Side-chain changes in a minibinder against a four-helix bundle copper-binding protein

The target is a four-helix bundle copper-binding protein from Colwelliaceae: MSDELKSDTKARRNLLKGLLATSAVMAAAPVLSAQDHSHHHHQMTKINKALVNIANECTQHGDECIDHCIELFKSGDTTVARCAETVNEMIVMCHALAKMGTYQSEQLVAVAKICIDVCEVCAEECGKHSKHPQCKACEASCLECIEECKKIIS

The starting design is a 68-residue minibinder: DIEEPKELLQFFKNLLADVKDQLRIIDREGDQSAETRSDRQDLLDVRAFFRDVIAFLKRKIERMKAAA

Predicted starting complex, target first:
């Protein structure tokens, strides 16, 4: 394999890794740091920053909600099973949303439309269990994420 | 609209194929350096993420077909 081809391979590898640079340890703070490698206008970065921040908050609250649902399952309470299912799907798609927003992917609008649907279902199911603070926090994050997604789509 | 999830599914399938190609290249080259081992692990994590998104999109498309 030529040196030029190996160089292109390394560049493609780095591009693919960049799509997940923060995925294994995603929290609100690392997303804010990642934007420093961007040469975007402040206003465009500000809009995507808000979307990425809420998407990451959704995954964080979603993880906490799942942890709580597991504790309820251990105690024999399975009433949150549907909620947990919808939270898991929300976590996957909000993770994709954060990545597409961070790198200003051409697919951002398509992912945002799907995230509205996923977050609507998740908010509805979490809302049925709002006596649990973790479910209430997850519901609130989902509703805010829907509003930020609408800004990207409009 | 079922076409938009289908198009997004294909987009992530293409990304998954790219990751699989990069993993194959790493394994073929046999470089044992710490940098390459780290790259390989990162690409395994990328592969897992793309598989999760693809699995969800497939379920969403099936639910949309059933609702039609």
């Amino acid at each position: 394999m030529s040196d030029e081809l190996k160089s292109d391979t390394k560049a493609r590898r780095n591009l693919l890794k960049g799509l997940l640079a923060t995925s294994a340890v995603m929290a609100a703070a690392p997303v804010l740091s990642a934007q420093d490698h961007s040469h975007h206008h402040h206003q465009m970065t500000k809009i995507n920053k808000a979307l990425v921040n809420i998407a990451n908050e959704c995954t964080q609250h979603g993880d906490e909600c799942i942890d709580h649902c597991i504790e309820l399952f251990k105690s024999g309470d399975t009433t949150v099973a549907r909620c947990a299912e919808t939270v898991n799907e929300m976590i996957v798609m909000c993770h994709a949303l954060a990545k597409m927003g961070t790198y200003q992917s051409e697919q951002l609008v398509a992912v945002a439309k799907i995230c509205i649907d996923v977050c609507e279902v998740c908010a509805e199911e979490c809302g049925k269990h709002s006596k649990h603070p973790q479910c209430k926090a997850c519901e609130a994050s989902c509703l805010e994420c829907i509003e930020e997604c609408k800004k990207i789509i409009s | 609209d079922i076409e938009e999830p289908k198009e997004l599914l294909q987009f992530f399938k293409n990304l998954l194929a790219d990751v699989k190609d990069q993993l194959r290249i790493i394994d073929r080259e046999g470089d044992q350096s710490a940098e390459t081992r780290s790259d390989r692990q990162d690409l395994l994590d990328v592969r897992a993420f793309f598989r999760d998104v693809i699995a969800f999109l497939k379920r969403k498309i099936e639910r949309m077909k059933a609702a039609a």

The site lies almost entirely on target helices. One part runs from Thr9 to Leu20, where the basic Lys10, Arg12, Arg13 and Lys17 adjoin the nonpolar Leu16, Leu19 and Leu20. The other runs from Glu89 to Val118 and mixes nonpolar residues, including Val92, Met100 and Ile114, with charged ones. The binder lays two helices across this surface.

All structures and effects on binding described here are computed, not measured. Each round tests a mutation against the parent sequence, meaning the best design so far, and only an improvement is carried forward.

Round 1 tests Q22Y in binder helix 1, where Gln22 rests against target Arg12 and Arg13 and hydrogen-bonds to Arg13. The prediction classifies this mutant as strongly affinity-reducing. No reliable binding pose emerges. The rigid tyrosine ring probably cannot reproduce the fit of a slender, flexible amide beside the arginines.

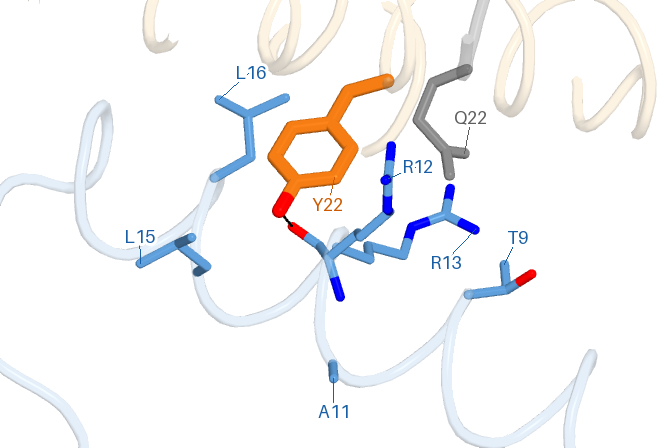
Q22Y is shown with the old side chain in gray, the new one in orange and target residues, including Arg12, Arg13 and Leu16, in blue. Only one of the repeated predictions is pictured each time, with dashes for its possible hydrogen bonds; the description keeps to bonds found in a majority of the models.

Round 2 makes D52N in binder helix 2, where Asp52 lies against target Val92. If you make this mutation, predicted binding goes down sharply, and the binder can no longer be placed with confidence. Asparagine is nearly the size of aspartate, so the lost negative charge is the likely cause, although a contact with valine does not explain why charge should matter.

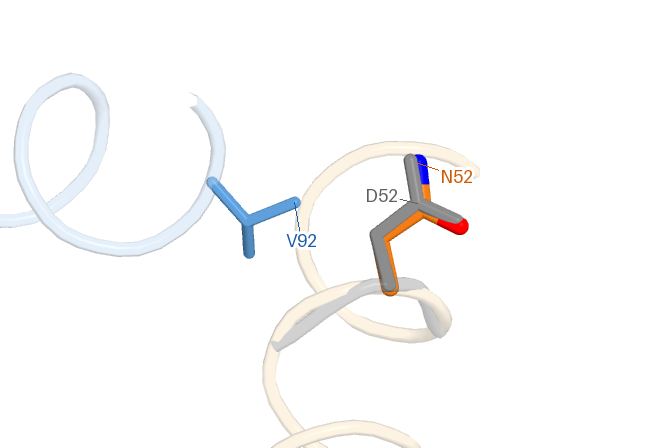
D52N is shown beside target Val92, with the variant laid onto the earlier design's pose.

Round 3 introduces D42K at a helix 2 aspartate that touches target Lys17. The D42K variant is predicted to lose much of its affinity, and its position on the target becomes uncertain. Reversing the charge puts a lysine next to an already basic stretch of the target, which plausibly repels it.

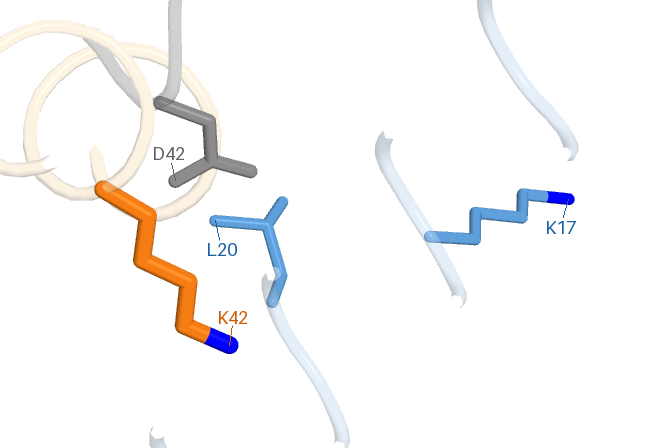
D42K is shown with target Lys17 and Leu20.

In round 4 the mutation is L43F, at a helix 2 leucine that packs against target Arg13. Its computed classification is strongly affinity-reducing, and no dependable complex forms. Both side chains are hydrophobic, which suggests a problem of shape: the broad ring may not fit where leucine does.

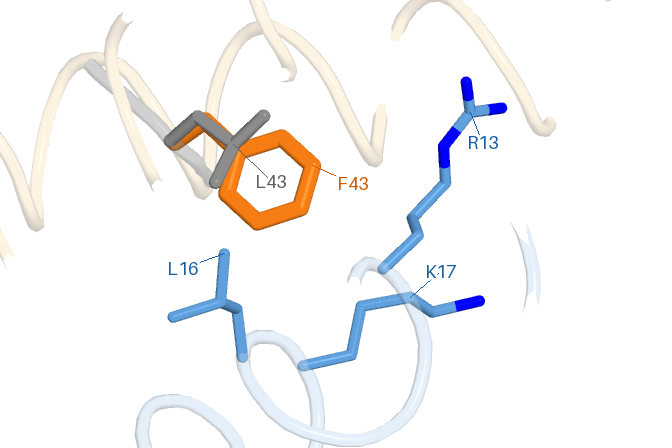
L43F is shown with target Arg13, Leu16 and Lys17.

Round 5 tests F49H. Binder Phe49, in helix 2, sits on target His95 and Ala96. With histidine here, modelled binding goes down steeply and the pose is unresolved. Histidine keeps a flat ring but is smaller and more polar, so it probably covers this patch less well.

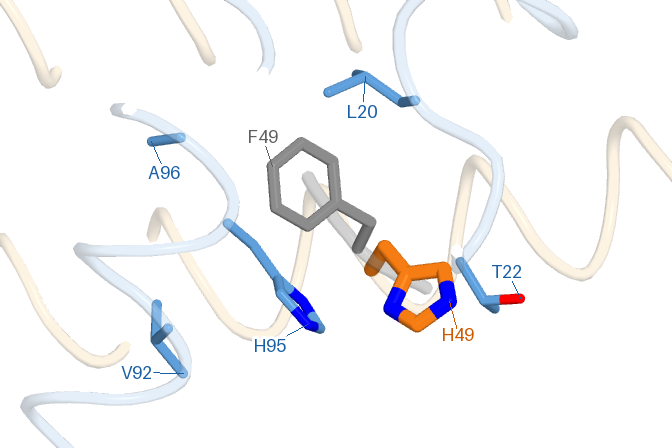
F49H is shown with target Leu20, Val92, His95 and Ala96.

Round 6 makes D45F at a helix 2 aspartate that only grazes target Leu20. This variant loses a great deal of predicted affinity. With no trustworthy pose to inspect, the cause could be either the added bulk or the removal of an acid near a basic target helix. The starting design remains the parent sequence.

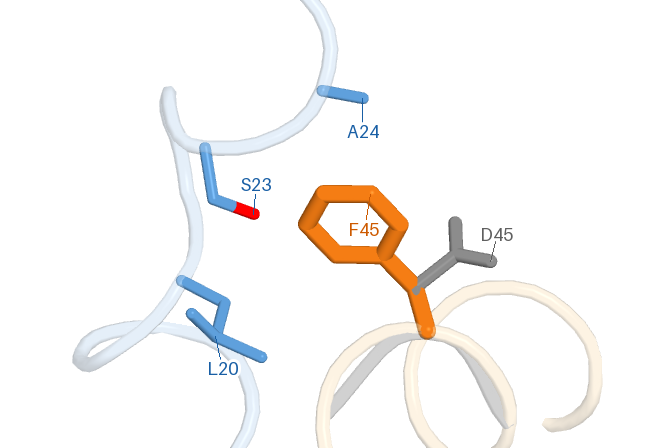
D45F is shown near target Leu20, Ser23 and Ala24, with the variant laid onto the earlier design's pose.

Round 7 introduces V46G in helix 2, where binder Val46 presses against target Leu20. The prediction classifies this mutant as strongly affinity-enhancing, and it becomes the parent sequence. Gly46 hardly reaches Leu20, and binder Asp42 no longer packs against target Lys17, so the contacts alone do not explain the gain. Glycine usually destabilizes a helix, but removing the branched valine may let the surrounding surfaces settle together more comfortably.

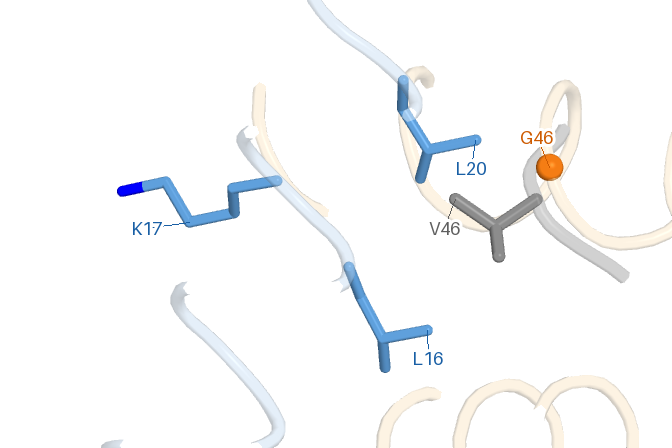
V46G is shown with target Leu16, Lys17 and Leu20.

Round 8 tests F49D on the V46G parent sequence, in which binder Phe49 contacts target His95, Ala96 and Lys99. If you make F49D, predicted binding goes down. Asp49 forms a salt bridge with Lys99, and binder Val53 gains contact with target Met93, but the ring's packing is gone. An ion pair near solvent apparently does not repay the loss of buried nonpolar surface.

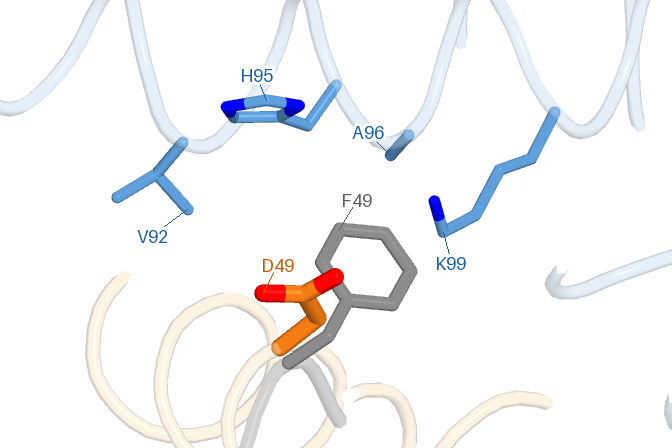
F49D is shown with target Val92, His95, Ala96 and Lys99.

Round 9 makes F50I at the next helix 2 position, where phenylalanine just brushes target Leu19. The F50I variant is predicted to keep about the same affinity and is not carried forward. Binder Ile50 and Phe49 now both meet target Leu20, while binder Phe11 loses its contact with target Met100. These changes may roughly cancel.

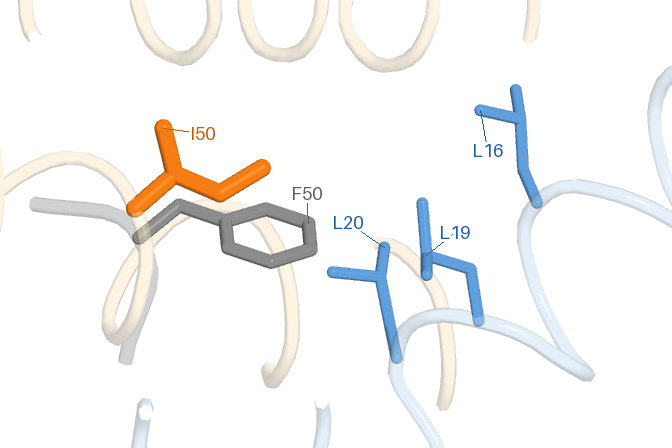
F50I is shown with target Leu16, Leu19 and Leu20.

In round 10, F49W enlarges the binder ring that lies on target His95, Ala96 and Lys99. Its computed classification is affinity-reducing. Tryptophan keeps those partners and also reaches target Leu20, but binder Phe11 comes away from target Met100, so the larger ring may shift the binder. Taken with histidine and aspartate, this suggests that position 49 suits a nonpolar ring of phenylalanine's size.

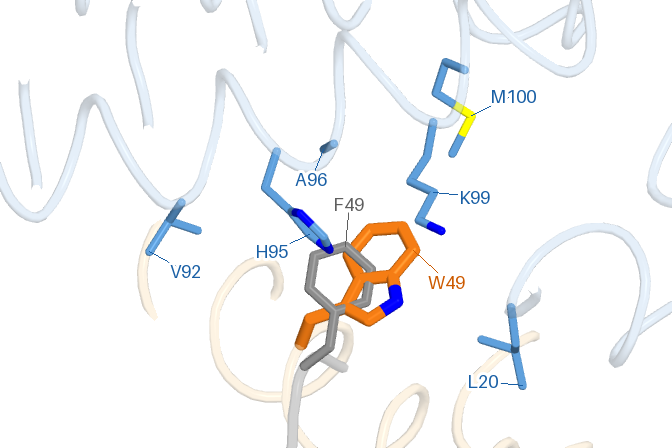
F49W is shown with target Leu20, His95, Ala96, Lys99 and Met100.

Round 11 tests F11S in helix 1, where binder Phe11 lies against target Met100 and Gln107. With this mutation, expected binding goes down sharply. Serine retains only a glancing contact with Gln107. A short polar side chain cannot fill the ring's space and probably leaves the nonpolar surface around Met100 poorly covered.

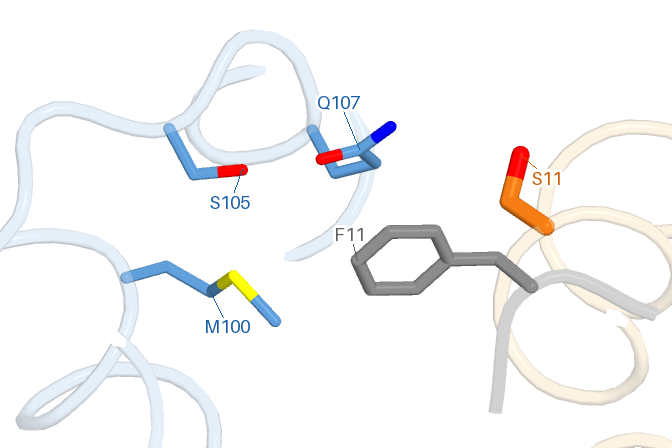
F11S is shown with target Met100, Ser105 and Gln107.

Round 12 introduces F50V, again replacing the binder ring that skims target Leu19. This variant roughly keeps its predicted affinity, and the parent sequence stands. Val50 touches target Leu20 lightly, binder Phe49 gains contact with that leucine, and binder Phe11 loses target Met100. Since isoleucine and valine both serve, position 50 appears not to need a ring.

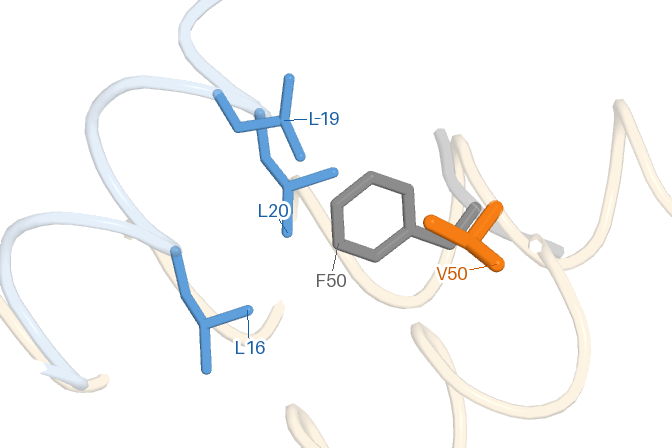
F50V is shown with target Leu16, Leu19 and Leu20.

Round 13 makes V53W in helix 2, where binder Val53 has only faint contact with target Val92, Met93 and Ala96. The prediction classifies this mutant as strongly affinity-reducing and yields no convincing pose. Light contact need not mean spare room: valine probably occupies a space far too shallow for tryptophan.

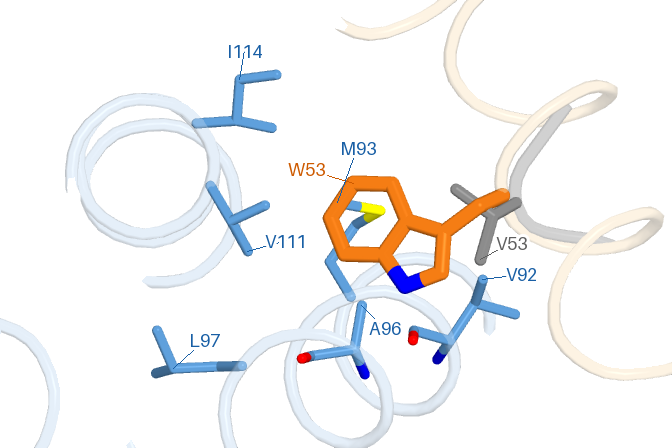
V53W is shown with target Val92, Met93, Ala96 and their neighbors, with the variant laid onto the earlier design's pose.

Round 14 tests I26W in helix 1. In the parent sequence, Ile26 scarcely meets target Arg13. If you make I26W, predicted binding stays about where it was, so the mutation is not kept. Tryptophan packs against Arg13, but binder Gln22 loses its hydrogen bond to that arginine. One interaction seems to be traded for another of similar value.

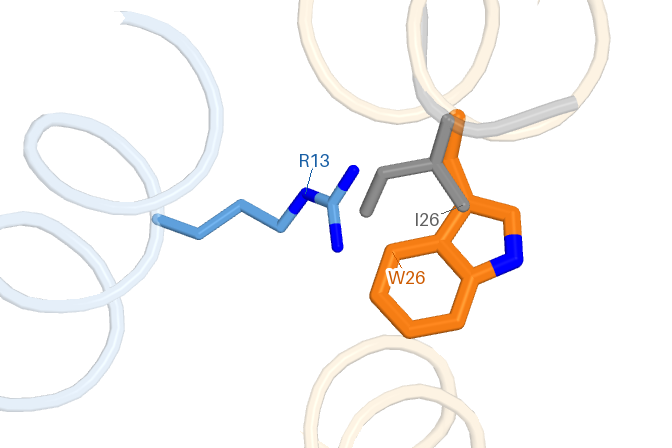
I26W is shown beside target Arg13, with the old binder laid onto the new pose.

Round 15 introduces K60Y in helix 2, where binder Lys60 lies against target Ile114 and forms a salt bridge with target Asp117. The K60Y variant gains predicted affinity, and the parent sequence becomes V46G+K60Y. Tyrosine keeps both partners, packing against Ile114 and hydrogen-bonding to Asp117. Its ring probably offers the isoleucine a broader, less mobile surface, while its hydroxyl still satisfies the acid.

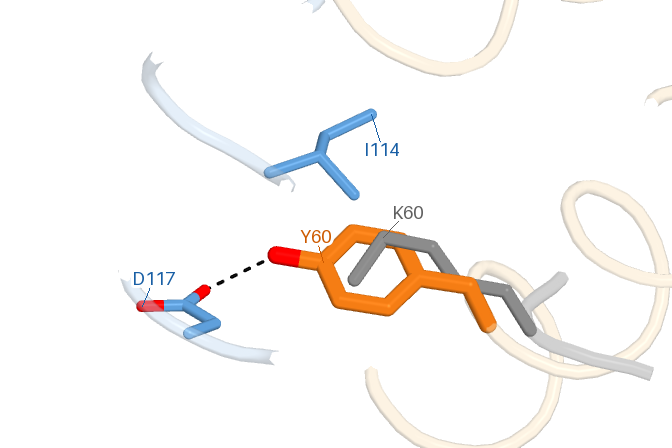
K60Y is shown with target Ile114 and Asp117.

In round 16, D52I replaces the binder aspartate that rests on target Val92. Its computed classification is affinity-reducing. Isoleucine touches the same valine, so the contacts offer no explanation. Both this mutation and D52N remove a negative charge, which may support the binder's own helix or attract the target at longer range.

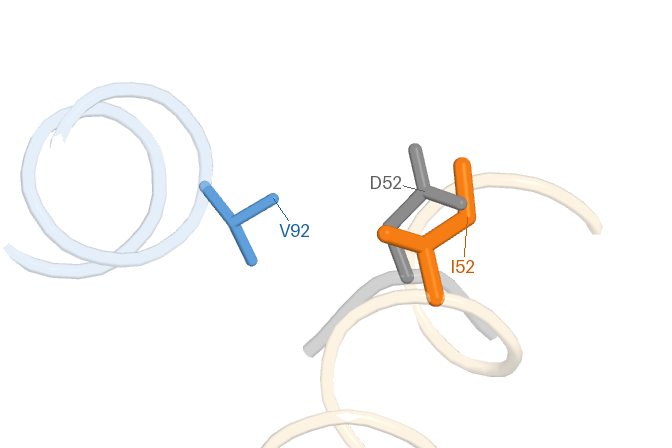
D52I is shown beside target Val92.

Round 17 tests R59N in helix 2, where binder Arg59 forms a salt bridge with target Glu89. With asparagine here, modelled binding stays roughly level, and the parent sequence is unchanged. Asn59 makes no lasting contact with the target. The bridge may be dispensable because binder Arg63 also pairs with Glu89.

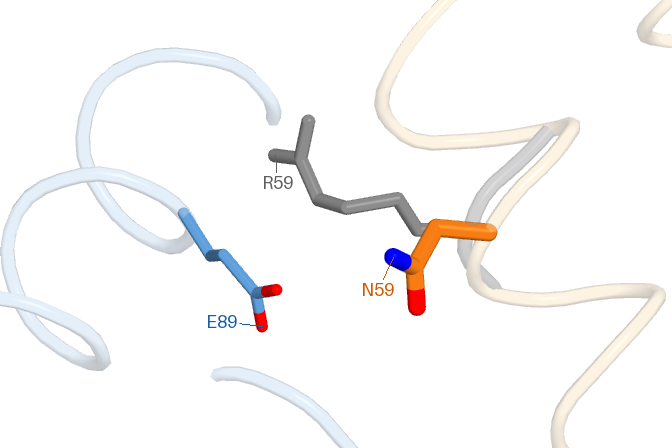
R59N is shown beside target Glu89.

The best design overall is V46G+K60Y, which has a confidently modelled interface and is predicted to bind far better than the start: DIEEPKELLQFFKNLLADVKDQLRIIDREGDQSAETRSDRQDLLDGRAFFRDVIAFLKRYIERMKAAA

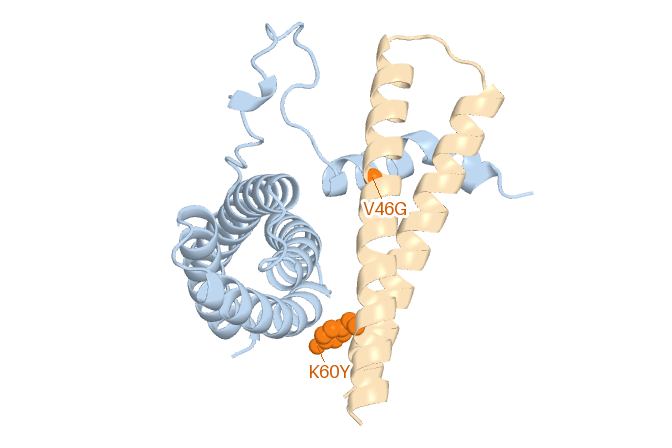
The final complex is shown with the target in pale blue, the binder in pale orange and the side chains that differ from the start as orange spheres.

Against this target, the predictions favor well-fitted nonpolar side chains with polar partners alongside. They favor binder Phe11 against target Met100 and Gln107, and binder Phe49 against target His95, Ala96 and Lys99. Glycine is preferred to valine at binder position 46, opposite target Leu20, and tyrosine to lysine at position 60, where it serves both target Ile114 and Asp117. Binder Leu8 and Phe56 add further packing, and binder Asp18, Glu35 and Asp39 pair with the target's basic stretch, though no round tests these residues.

The predictions also favor keeping binder Asp52, the hydrogen-bonding Gln22, the acidic Asp42 and Asp45, and the aliphatic Leu43. Except for Asp52, each of these preferences rests on a single mutation of the starting design, whose pose may be easily upset. Binder positions 26, 50 and 59 tolerate the changes tried. The changes to avoid are tryptophan at 49 or 53, aromatic replacements at 22, 43 or 45, smaller polar residues at 11 or 49, loss of the acid at 52, and a positive charge facing target Lys17.